# Changing a nanobody against an OmpH family protein

The target, an OmpH family outer membrane protein from Flavobacteriaceae: MKITALLLFLTLTFSHAQQYPPVTDGSKAIEAKADSISDAYDRELAMTAKQKALFKLKVEDYLIRRQKVESMYDGREELTALVELQAQETLDMNDILTRIQMQVYKKIKPEIQPLKIVKQK

The starting binder, a nanobody: QVQLVESGGGLVQAGGSLRLSCAASGFTLRDNINRWYRQAPGKEREWVAAISLGDGRTYYADSVKGRFTISRDNAKNTVYLQMNSLKPEDTAVYYCNVKERIGGGIVIIYWGQGTQVTVSA

In silico complex, binder last:
Amino acid sequence: MKITALLLFLTLTFSHAQQYPPVTDGSKAIEAKADSISDAYDRELAMTAKQKALFKLKVEDYLIRRQKVESMYDGREELTALVELQAQETLDMNDILTRIQMQVYKKIKPEIQPLKIVKQK
Amino acid sequence: QVQLVESGGGLVQAGGSLRLSCAASGFTLRDNINRWYRQAPGKEREWVAAISLGDGRTYYADSVKGRFTISRDNAKNTVYLQMNSLKPEDTAVYYCNVKERIGGGIVIIYWGQGTQVTVSA
């Protein structure tokens, strides 16, 4: 009856207690992450207040889309979907950023928002 | 030691309801992605629903959207799948699944052994 699938990974599953914001207000965790990402870009882009507000909303939208992908997919399928989302986010920023800002945005995006390799064990 | 213990499966007539439970020990469900999968005879295992870490956003496969609800009770460290308006096509072994990220890009996936759901015409 009891399930012990993947017992070999028990030694690798050390949980990190309290690493995330409290469960009762999860929408603020995404807002906080979008703020952090937007601030990192703003140091290089010098966005107007209007640009930064729209930029943050776009980042929030894509953070939610990433969470959905991470919930649905694993491994290579997950990575492929995340790459596609990142490309789509970049295209969407054309509606917010100037051409010069877009050139800088594209150059620094791998540093600010790297795609991490997802390993399954 | 990580354990996922599923319960609540059984035989039900079409149009009926069942509630599946997955009780976890050895880690905190709130800090991880919790999912339900199912596998019908002769078919590949398919994703059914997920509840995210933190804010508890929920996601559903199109085939179950509107009929199934995933939820989590953090005090009991238990995830649920409420299945309403059941159809014979919902007949499958249902698996609880936890996706944990442990830093360095490493993902550990834990599976329960499954609980049988049979929906008669």
């Amino acid at each position: 009856m009891k399930i012990t699938a993947l017992l070999l990974f028990l030694t690798l599953t050390f949980s990190h207690a309290q690493q995330y914001p409290p469960v009762t207000d999860g929408s603020k965790a995404i807002e906080a992450k979008a703020d952090s990402i937007s601030d990192a870009y703003d140091r290089e882009l010098a966005m107007t207040a209007k640009q930064k507000a729209l930029f943050k909303l776009k980042v929030e939208d894509y953070l939610i889309r990433r969470q959905k992908v991470e919930s649905m997919y694993d491994g290579r399928e997950e990575l492929t979907a995340l790459v596609e989302l990142q490309a789509q986010e970049t295209l969407d920023m054309n509606d917010i950023l100037t051409r010069i800002q877009m050139q800088v945005y594209k150059k620094i995006k791998p540093e600010i928002q790297p795609l991490k390799i997802v390993k399954q064990k | 030691q990580v354990q996922l213990v599923e319960s609540g499966g059984g035989l039900v007539q079409a149009g009926g309801s069942l509630r599946l439970s997955c009780a976890a020990s050895g880690f905190t469900l709130r800090d991880n992605i919790n999912r339900w999968y199912r596998q019908a005879p002769g078919k590949e295992r398919e994703w059914v629903a997920a509840i995210s870490l933190g804010d508890g956003r929920t996601y559903y496969a199109d085939s179950v959207k509107g009929r199934f609800t995933i939820s989590r009770d953090n005090a009991k460290n238990t995830v649920y799948l409420q299945m309403n308006s059941l159809k014979p096509e919902d007949t499958a072994v249902y698996y609880c699944n936890v996706k944990e990220r442990i830093g360095g890009g490493i993902v550990i996936i834990y599976w329960g052994q499954g609980t049988q759901v049979t929906v008669s015409a």

The site centres on the target's helical stretch from Ile64 to Met72 and the following loop, with acidic side chains at Glu70, Asp74 and Glu78. Target residues 24–30 and the C-terminal tail, 117–121, also contribute. Nanobody numbering is sequential along the chain.

All structures and outcomes here are computed, with nothing measured in an assay. Each trial is compared with the parent sequence, the best design up to that point.

## Trial 1

Problem. Rate I109H for predicted binding: helps, hurts, or neutral?

Solution. Neutral. In CDR3, Ile109 rests against target Asp74 and Gln120. Histidine only grazes target Asp74 and Lys119, and binder Val107 leaves target Val118. That packing appears dispensable, and the parent sequence stays.

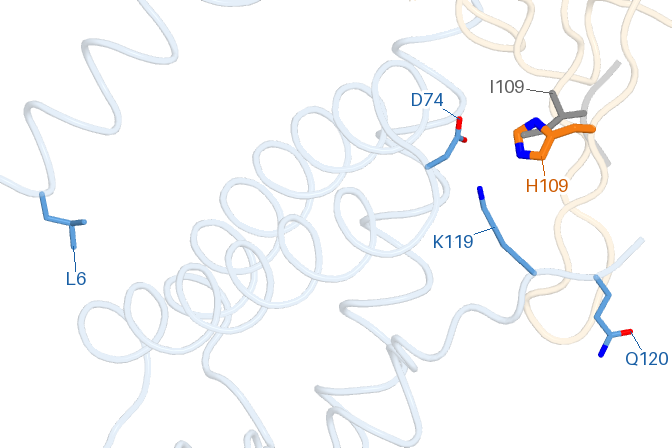
I109H near target Asp74, Lys119 and Gln120, with the old side chain gray, the new one orange and target residues blue. The close-ups each come from a single predicted structure, whose polar contacts are dashed; the text counts only contacts that most of the models share.

## Trial 2

Problem. Is predicted binding preserved, improved, or reduced following I33G?

Solution. Reduced. Ile33 in CDR1 lies against target Glu70 and Ser71. With glycine, the complex cannot be placed reliably. Removing the side chain probably takes away nonpolar cover for the helix, so isoleucine stays.

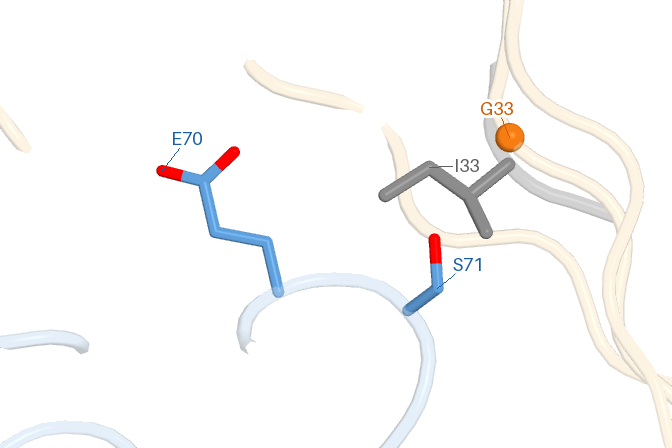
I33G beside target Glu70 and Ser71.

## Trial 3

Problem. Suppose someone swaps in K99Y. Is that a predicted upgrade?

Solution. No, a large downgrade. Lys99 in CDR3 forms salt bridges with target Asp74 and Glu78 and hydrogen bonds to the backbone of target Glu70 and Tyr73. The variant has no dependable pose, plausibly because uncharged tyrosine cannot satisfy this cluster of oxygens.

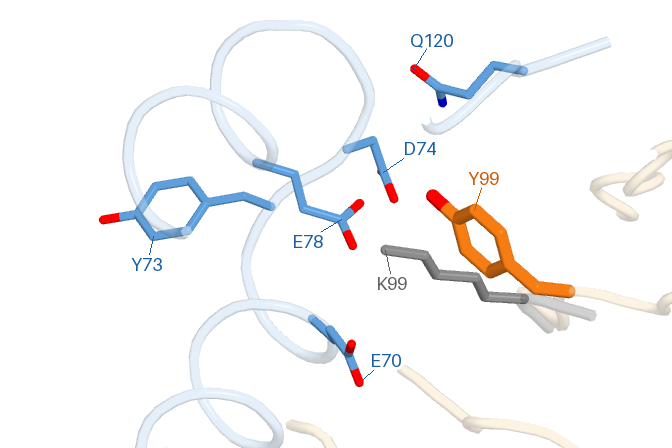
K99Y laid onto the earlier pose, with target Glu70, Tyr73, Asp74 and Glu78.

## Trial 4

Problem. Is predicted binding impaired by Y59L?

Solution. Yes, impaired. Tyr59 in CDR2 hydrogen bonds to target Gln67 and leans on target Lys68 and Ser71. Leucine leaves the pose uncertain. It removes both ring and hydroxyl, so this trial alone cannot say which matters.

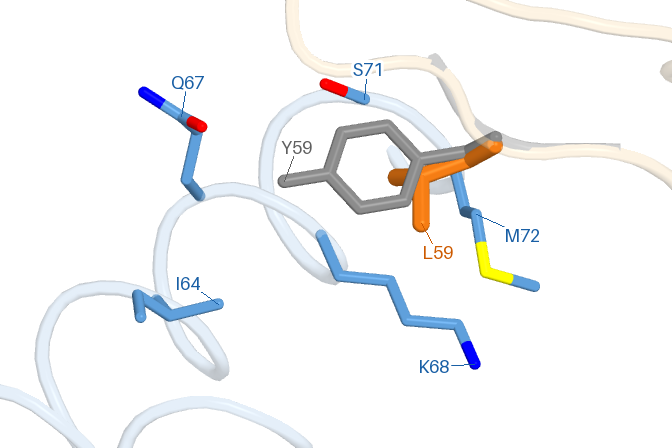
Y59L laid onto the earlier pose, with target Gln67, Lys68 and Ser71.

## Trial 5

Problem. Rate L53F: is it expected to help, hurt, or be neutral?

Solution. Neutral. Leucine and phenylalanine at this CDR2 position both just brush target Gln67, so the extra bulk seems to find little use. The pose shifts and binder Arg101 loses its packing and salt bridge with target Glu70, without a net penalty. Leu53 stays.

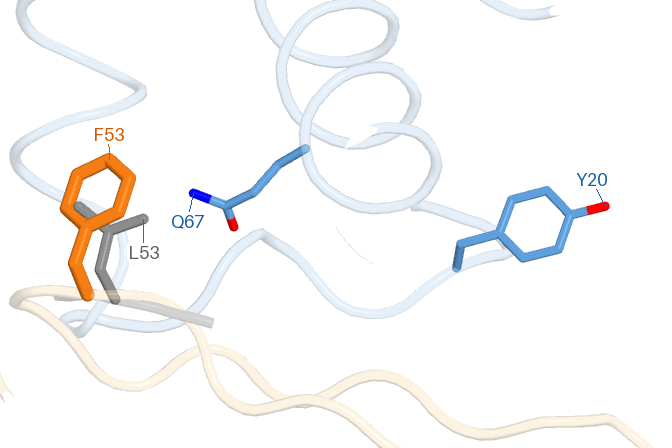
L53F with target Tyr20 and Gln67.

## Trial 6

Problem. Is modelled binding preserved, improved, or reduced following I102G?

Solution. Preserved. Neither isoleucine nor glycine at this CDR3 position keeps a lasting contact with the target, which likely explains the tolerance. Binder Arg101 stops packing against target Glu70. The change is not kept.

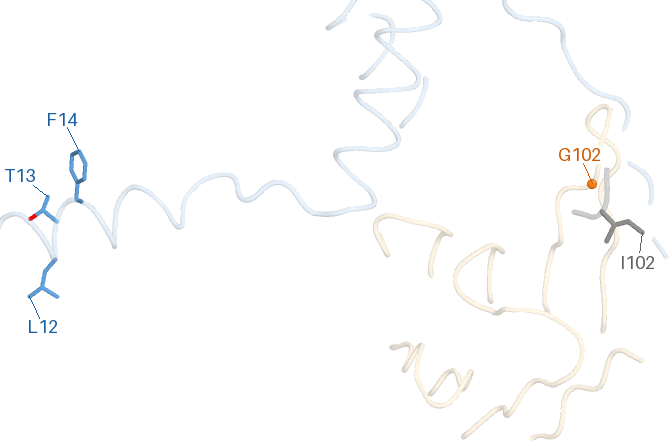
I102G with target Leu12, Thr13 and Phe14.

## Trial 7

Problem. Suppose someone swaps in L53M. Is that an upgrade for predicted binding?

Solution. No, more of a wash. Methionine gives up leucine's faint touch on target Gln67. The pose moves, and binder Arg35 gains a hydrogen bond to the backbone of target Ser71. Position 53 again looks peripheral, and the parent sequence stands.

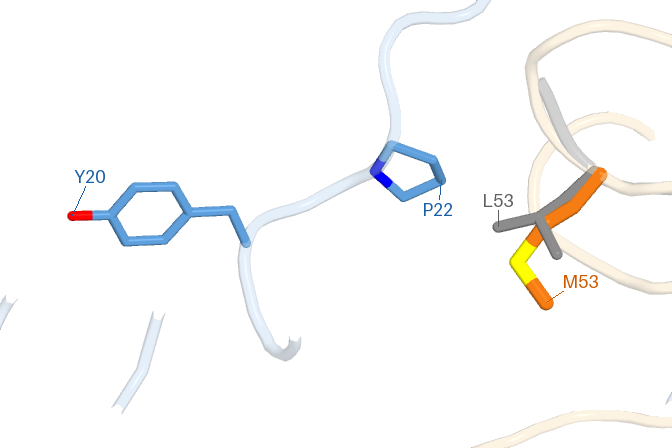
L53M with target Tyr20 and Pro22.

## Trial 8

Problem. Is computed binding impaired by Y59F?

Solution. Not at all; it's enhanced. Phenylalanine loses tyrosine's hydrogen bond to target Gln67 but lies against Gln67, Lys68 and Ser71. As the pose shifts, binder Arg57 hydrogen bonds to target Gln67 and binder Arg35 to the backbone of target Ser71. Less favorably, binder Lys65 nears the like charge of target Lys68, and binder Arg101 loses its packing against target Glu70.

Together with Y59L, this suggests that the flat ring is what suits the helix surface and the hydroxyl is expendable. Y59F joins the parent sequence.

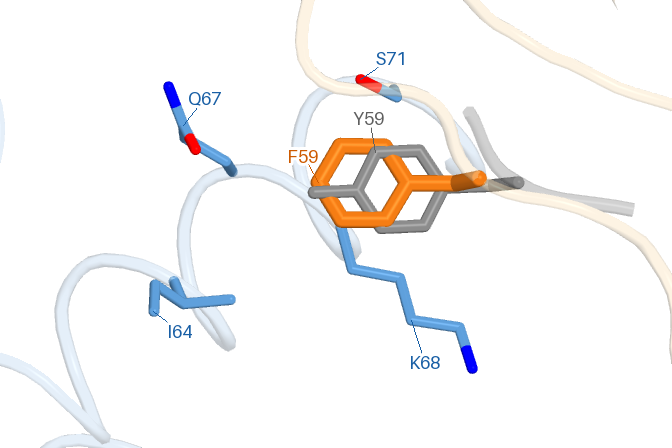
Y59F against target Gln67, Lys68 and Ser71.

## Trial 9

Problem. Rate R57Q for predicted binding: helps, hurts, or neutral?

Solution. Hurts. Arg57 in CDR2 contacts target Ile64 and hydrogen bonds to target Gln67. The shorter glutamine scarcely reaches either, and binder Val107 loses a backbone hydrogen bond with target Lys121. Arginine's length probably matters here, and it stays.

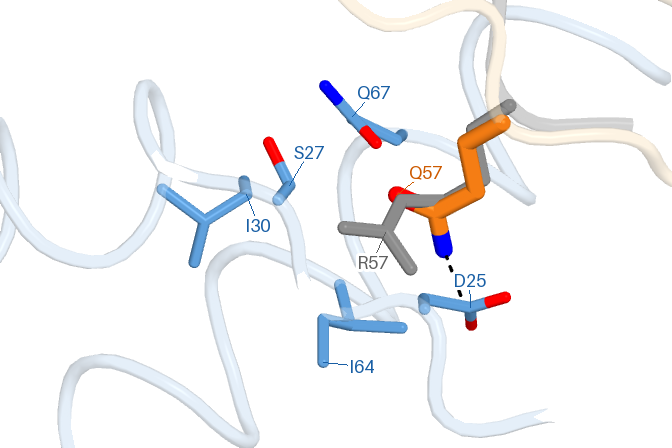
R57Q with target Ile64 and Gln67.

## Trial 10

Problem. Is predicted binding preserved, improved, or reduced following I106S?

Solution. Preserved. Ile106 in CDR3 sits against target Lys121, whereas serine makes no persistent contact. Binder Val107 also leaves target Val118. Side-chain packing against the tail seems to count for little, and the parent sequence is unchanged.

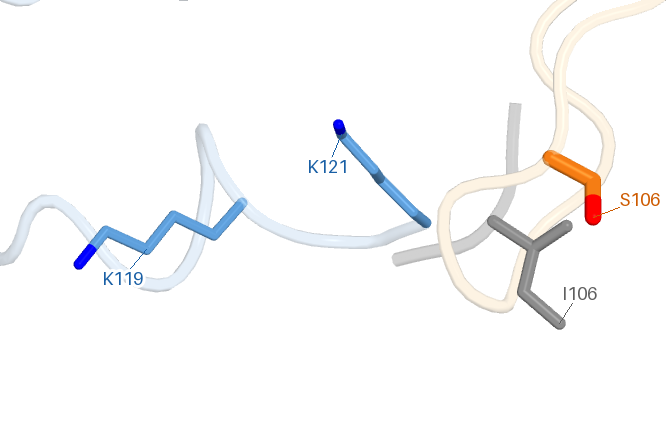
I106S near target Lys119 and Lys121.

## Trial 11

Problem. Suppose someone swaps in V107E. Is that a predicted upgrade?

Solution. Yes, an upgrade. Val107 in CDR3 touches target Val118 and pairs backbone to backbone with target Lys119 and Lys121. Glutamate keeps these contacts and adds a hydrogen bond to the backbone of target Gly75. That bond may outweigh the repulsion expected from nearby target Asp74 and Glu78. V107E is carried forward.

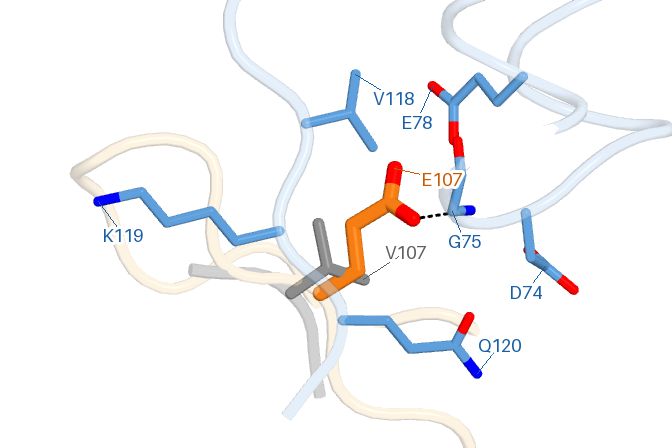
V107E among target Asp74, Gly75, Glu78, Val118 and Lys119.

## Trial 12

Problem. Is modelled binding impaired by K99L?

Solution. Yes, severely. Leucine offers hydrocarbon without the charged tip that ties Lys99 to target Asp74, Glu78 and the neighboring backbone. No trustworthy pose emerges, and nonpolar bulk appears to be no substitute.

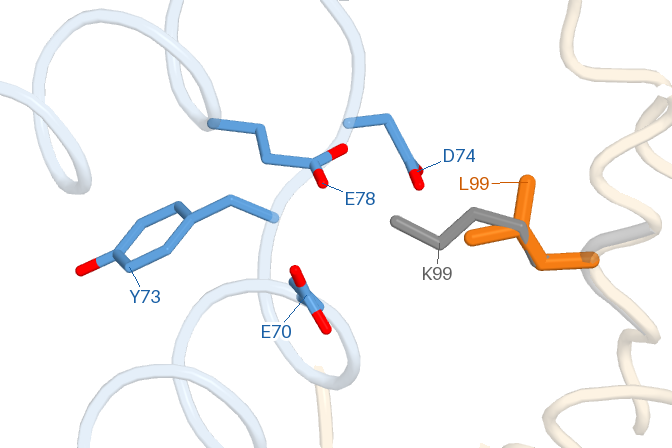
K99L laid onto the earlier pose, with target Glu70, Tyr73, Asp74 and Glu78.

## Trial 13

Problem. Rate R101E: is it expected to help, hurt, or be neutral?

Solution. Hurts. Arg101 in CDR3 forms a salt bridge with target Glu70, although it also lies near positive target Lys116. Glutamate holds no stable contact. Since the bridge disappears harmlessly with L53F, the penalty may come partly from putting a negative charge beside an acidic patch. Arg101 stays.

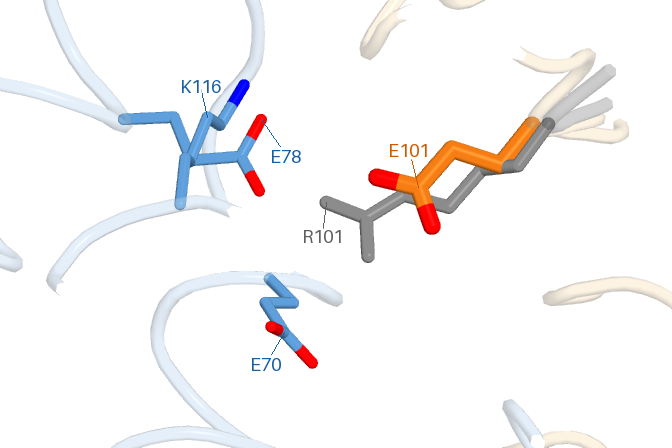
R101E with target Glu70, Glu78 and Lys116.

## Trial 14

Problem. Is computed binding preserved, improved, or reduced following K99H?

Solution. Greatly reduced, and the pose is again unresolved. Histidine can donate hydrogen bonds, but it is shorter than lysine and mostly uncharged at neutral pH. All three replacements suggest that the pocket at target Asp74 and Glu78 needs a positive charge on a long, flexible arm.

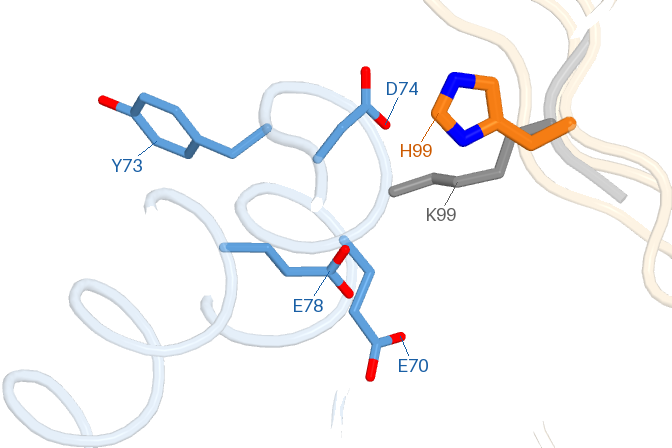
K99H laid onto the earlier pose, with target Glu70, Tyr73, Asp74 and Glu78.

## Trial 15

Problem. Suppose someone swaps in S52F. Is that an upgrade for predicted binding?

Solution. Yes, an upgrade. Ser52 in CDR2 hardly meets target Gln67, while phenylalanine settles against both Gln67 and Glu70. Binder Asp55 and Arg57 lose their hydrogen bonds to target Gln67, and Asp55 leaves target Gly26. Covering the helix with a ring appears to be worth more than those contacts. S52F enters the parent sequence.

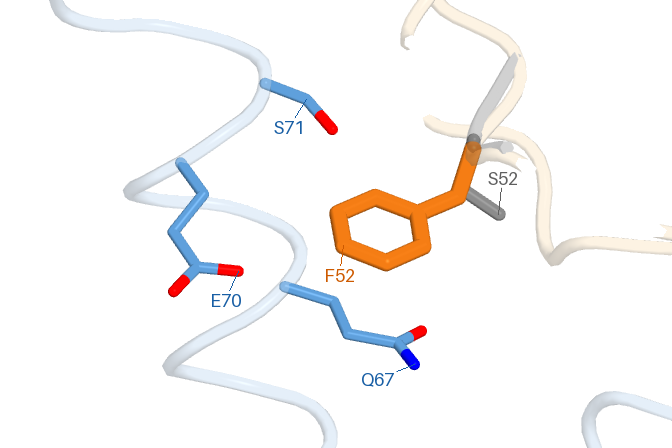
S52F beside target Gln67, Glu70 and Ser71.

## Trial 16

Problem. Is predicted binding impaired by I33S?

Solution. Yes, heavily. Serine loses isoleucine's hold on target Glu70 and Ser71, and the pose shifts. Binder Arg35 and Trp47 now touch target Ser71, and binder Asp55 hydrogen bonds to target Gln67, but binder Glu107 loses its bond to target Gly75. As with glycine, the likely problem is too little nonpolar bulk at position 33.

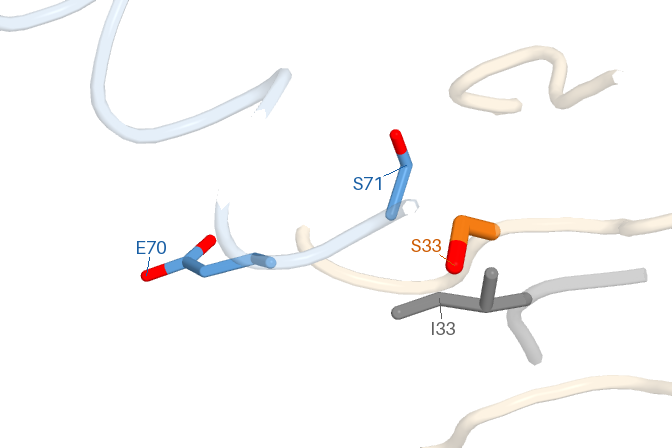
I33S beside target Glu70 and Ser71.

## Trial 17

Problem. Rate F52D for predicted binding: helps, hurts, or neutral?

Solution. Hurts, by a wide margin. Aspartate trades the ring's contact with target Gln67 and Glu70 for a hydrogen bond to Gln67, and binder Asp55 and Arg57 regain theirs. These bonds evidently cannot make up for the lost packing, and a negative charge near target Glu70 may add to the cost. Phe52 stays.

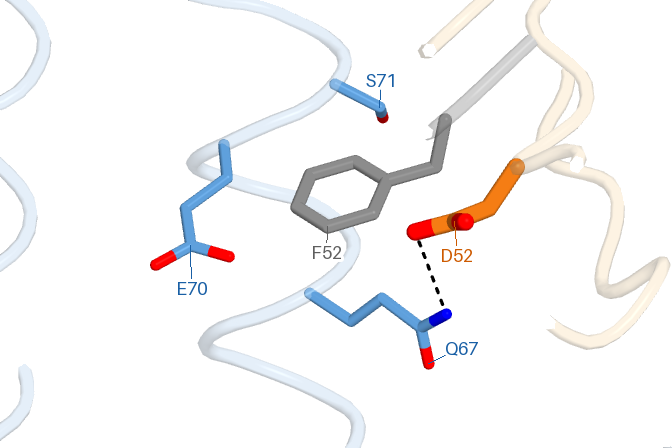
F52D beside target Gln67, Glu70 and Ser71.

## Trial 18

Problem. Is modelled binding preserved, improved, or reduced following I106D?

Solution. Preserved. Ile106 now only skims target Lys119 and Lys121, and aspartate forms no lasting contact despite their opposite charge. Backbone hydrogen bonds vanish between binder Gly105 and target Lys119, and between binder Glu107 and both lysines. The contacts do not explain why this costs so little. The change is not kept.

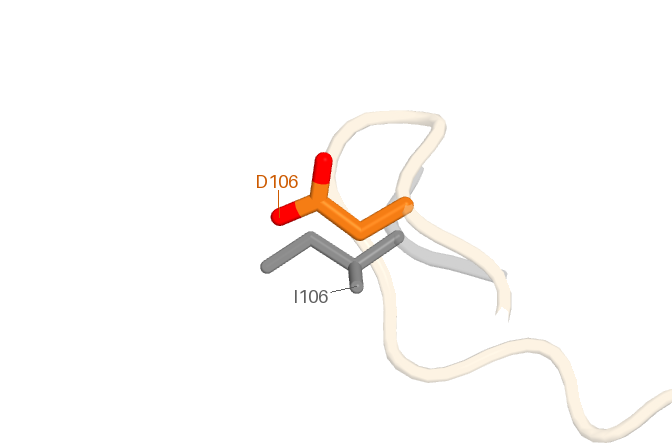
I106D with the old binder laid onto the new pose and no target residue close enough to draw.

## The final design and what the target wants

The best design carries Y59F, V107E and S52F: QVQLVESGGGLVQAGGSLRLSCAASGFTLRDNINRWYRQAPGKEREWVAAIFLGDGRTFYADSVKGRFTISRDNAKNTVYLQMNSLKPEDTAVYYCNVKERIGGGIEIIYWGQGTQVTVSA

It is predicted to bind far better than the starting nanobody, and its modelled interface is confident.

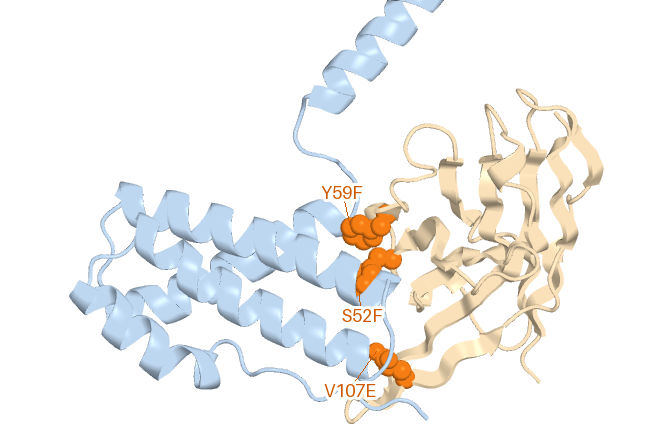
The whole final complex, with the target pale blue, the binder pale orange and side chains that differ from the start as orange spheres.

At the target's acidic patch, the predictions favor positive charge. Binder Lys99 is the clearest requirement, bridging target Asp74 and Glu78 while bonding to the backbone. Binder Arg101 pairs with target Glu70, and binder Arg35, which no trial alters, pairs with target Asp74. Acid is still favored at binder position 107, where glutamate reaches the backbone of target Gly75.

Along the target helix from Gln67 to Ser71, the predictions favor nonpolar cover: isoleucine at binder position 33 and phenylalanine at 52 and 59. Arginine at binder position 57 supplies the reach to target Ile64. Binder positions 53, 102, 106 and 109 tolerate the changes tried, without gain.

The predictions argue against uncharged replacements for binder Lys99, small residues at 33, acids at 52 or 101, glutamine at 57 and leucine at 59. On this helix, they give no reason to trade a well-seated ring for extra hydrogen bonds.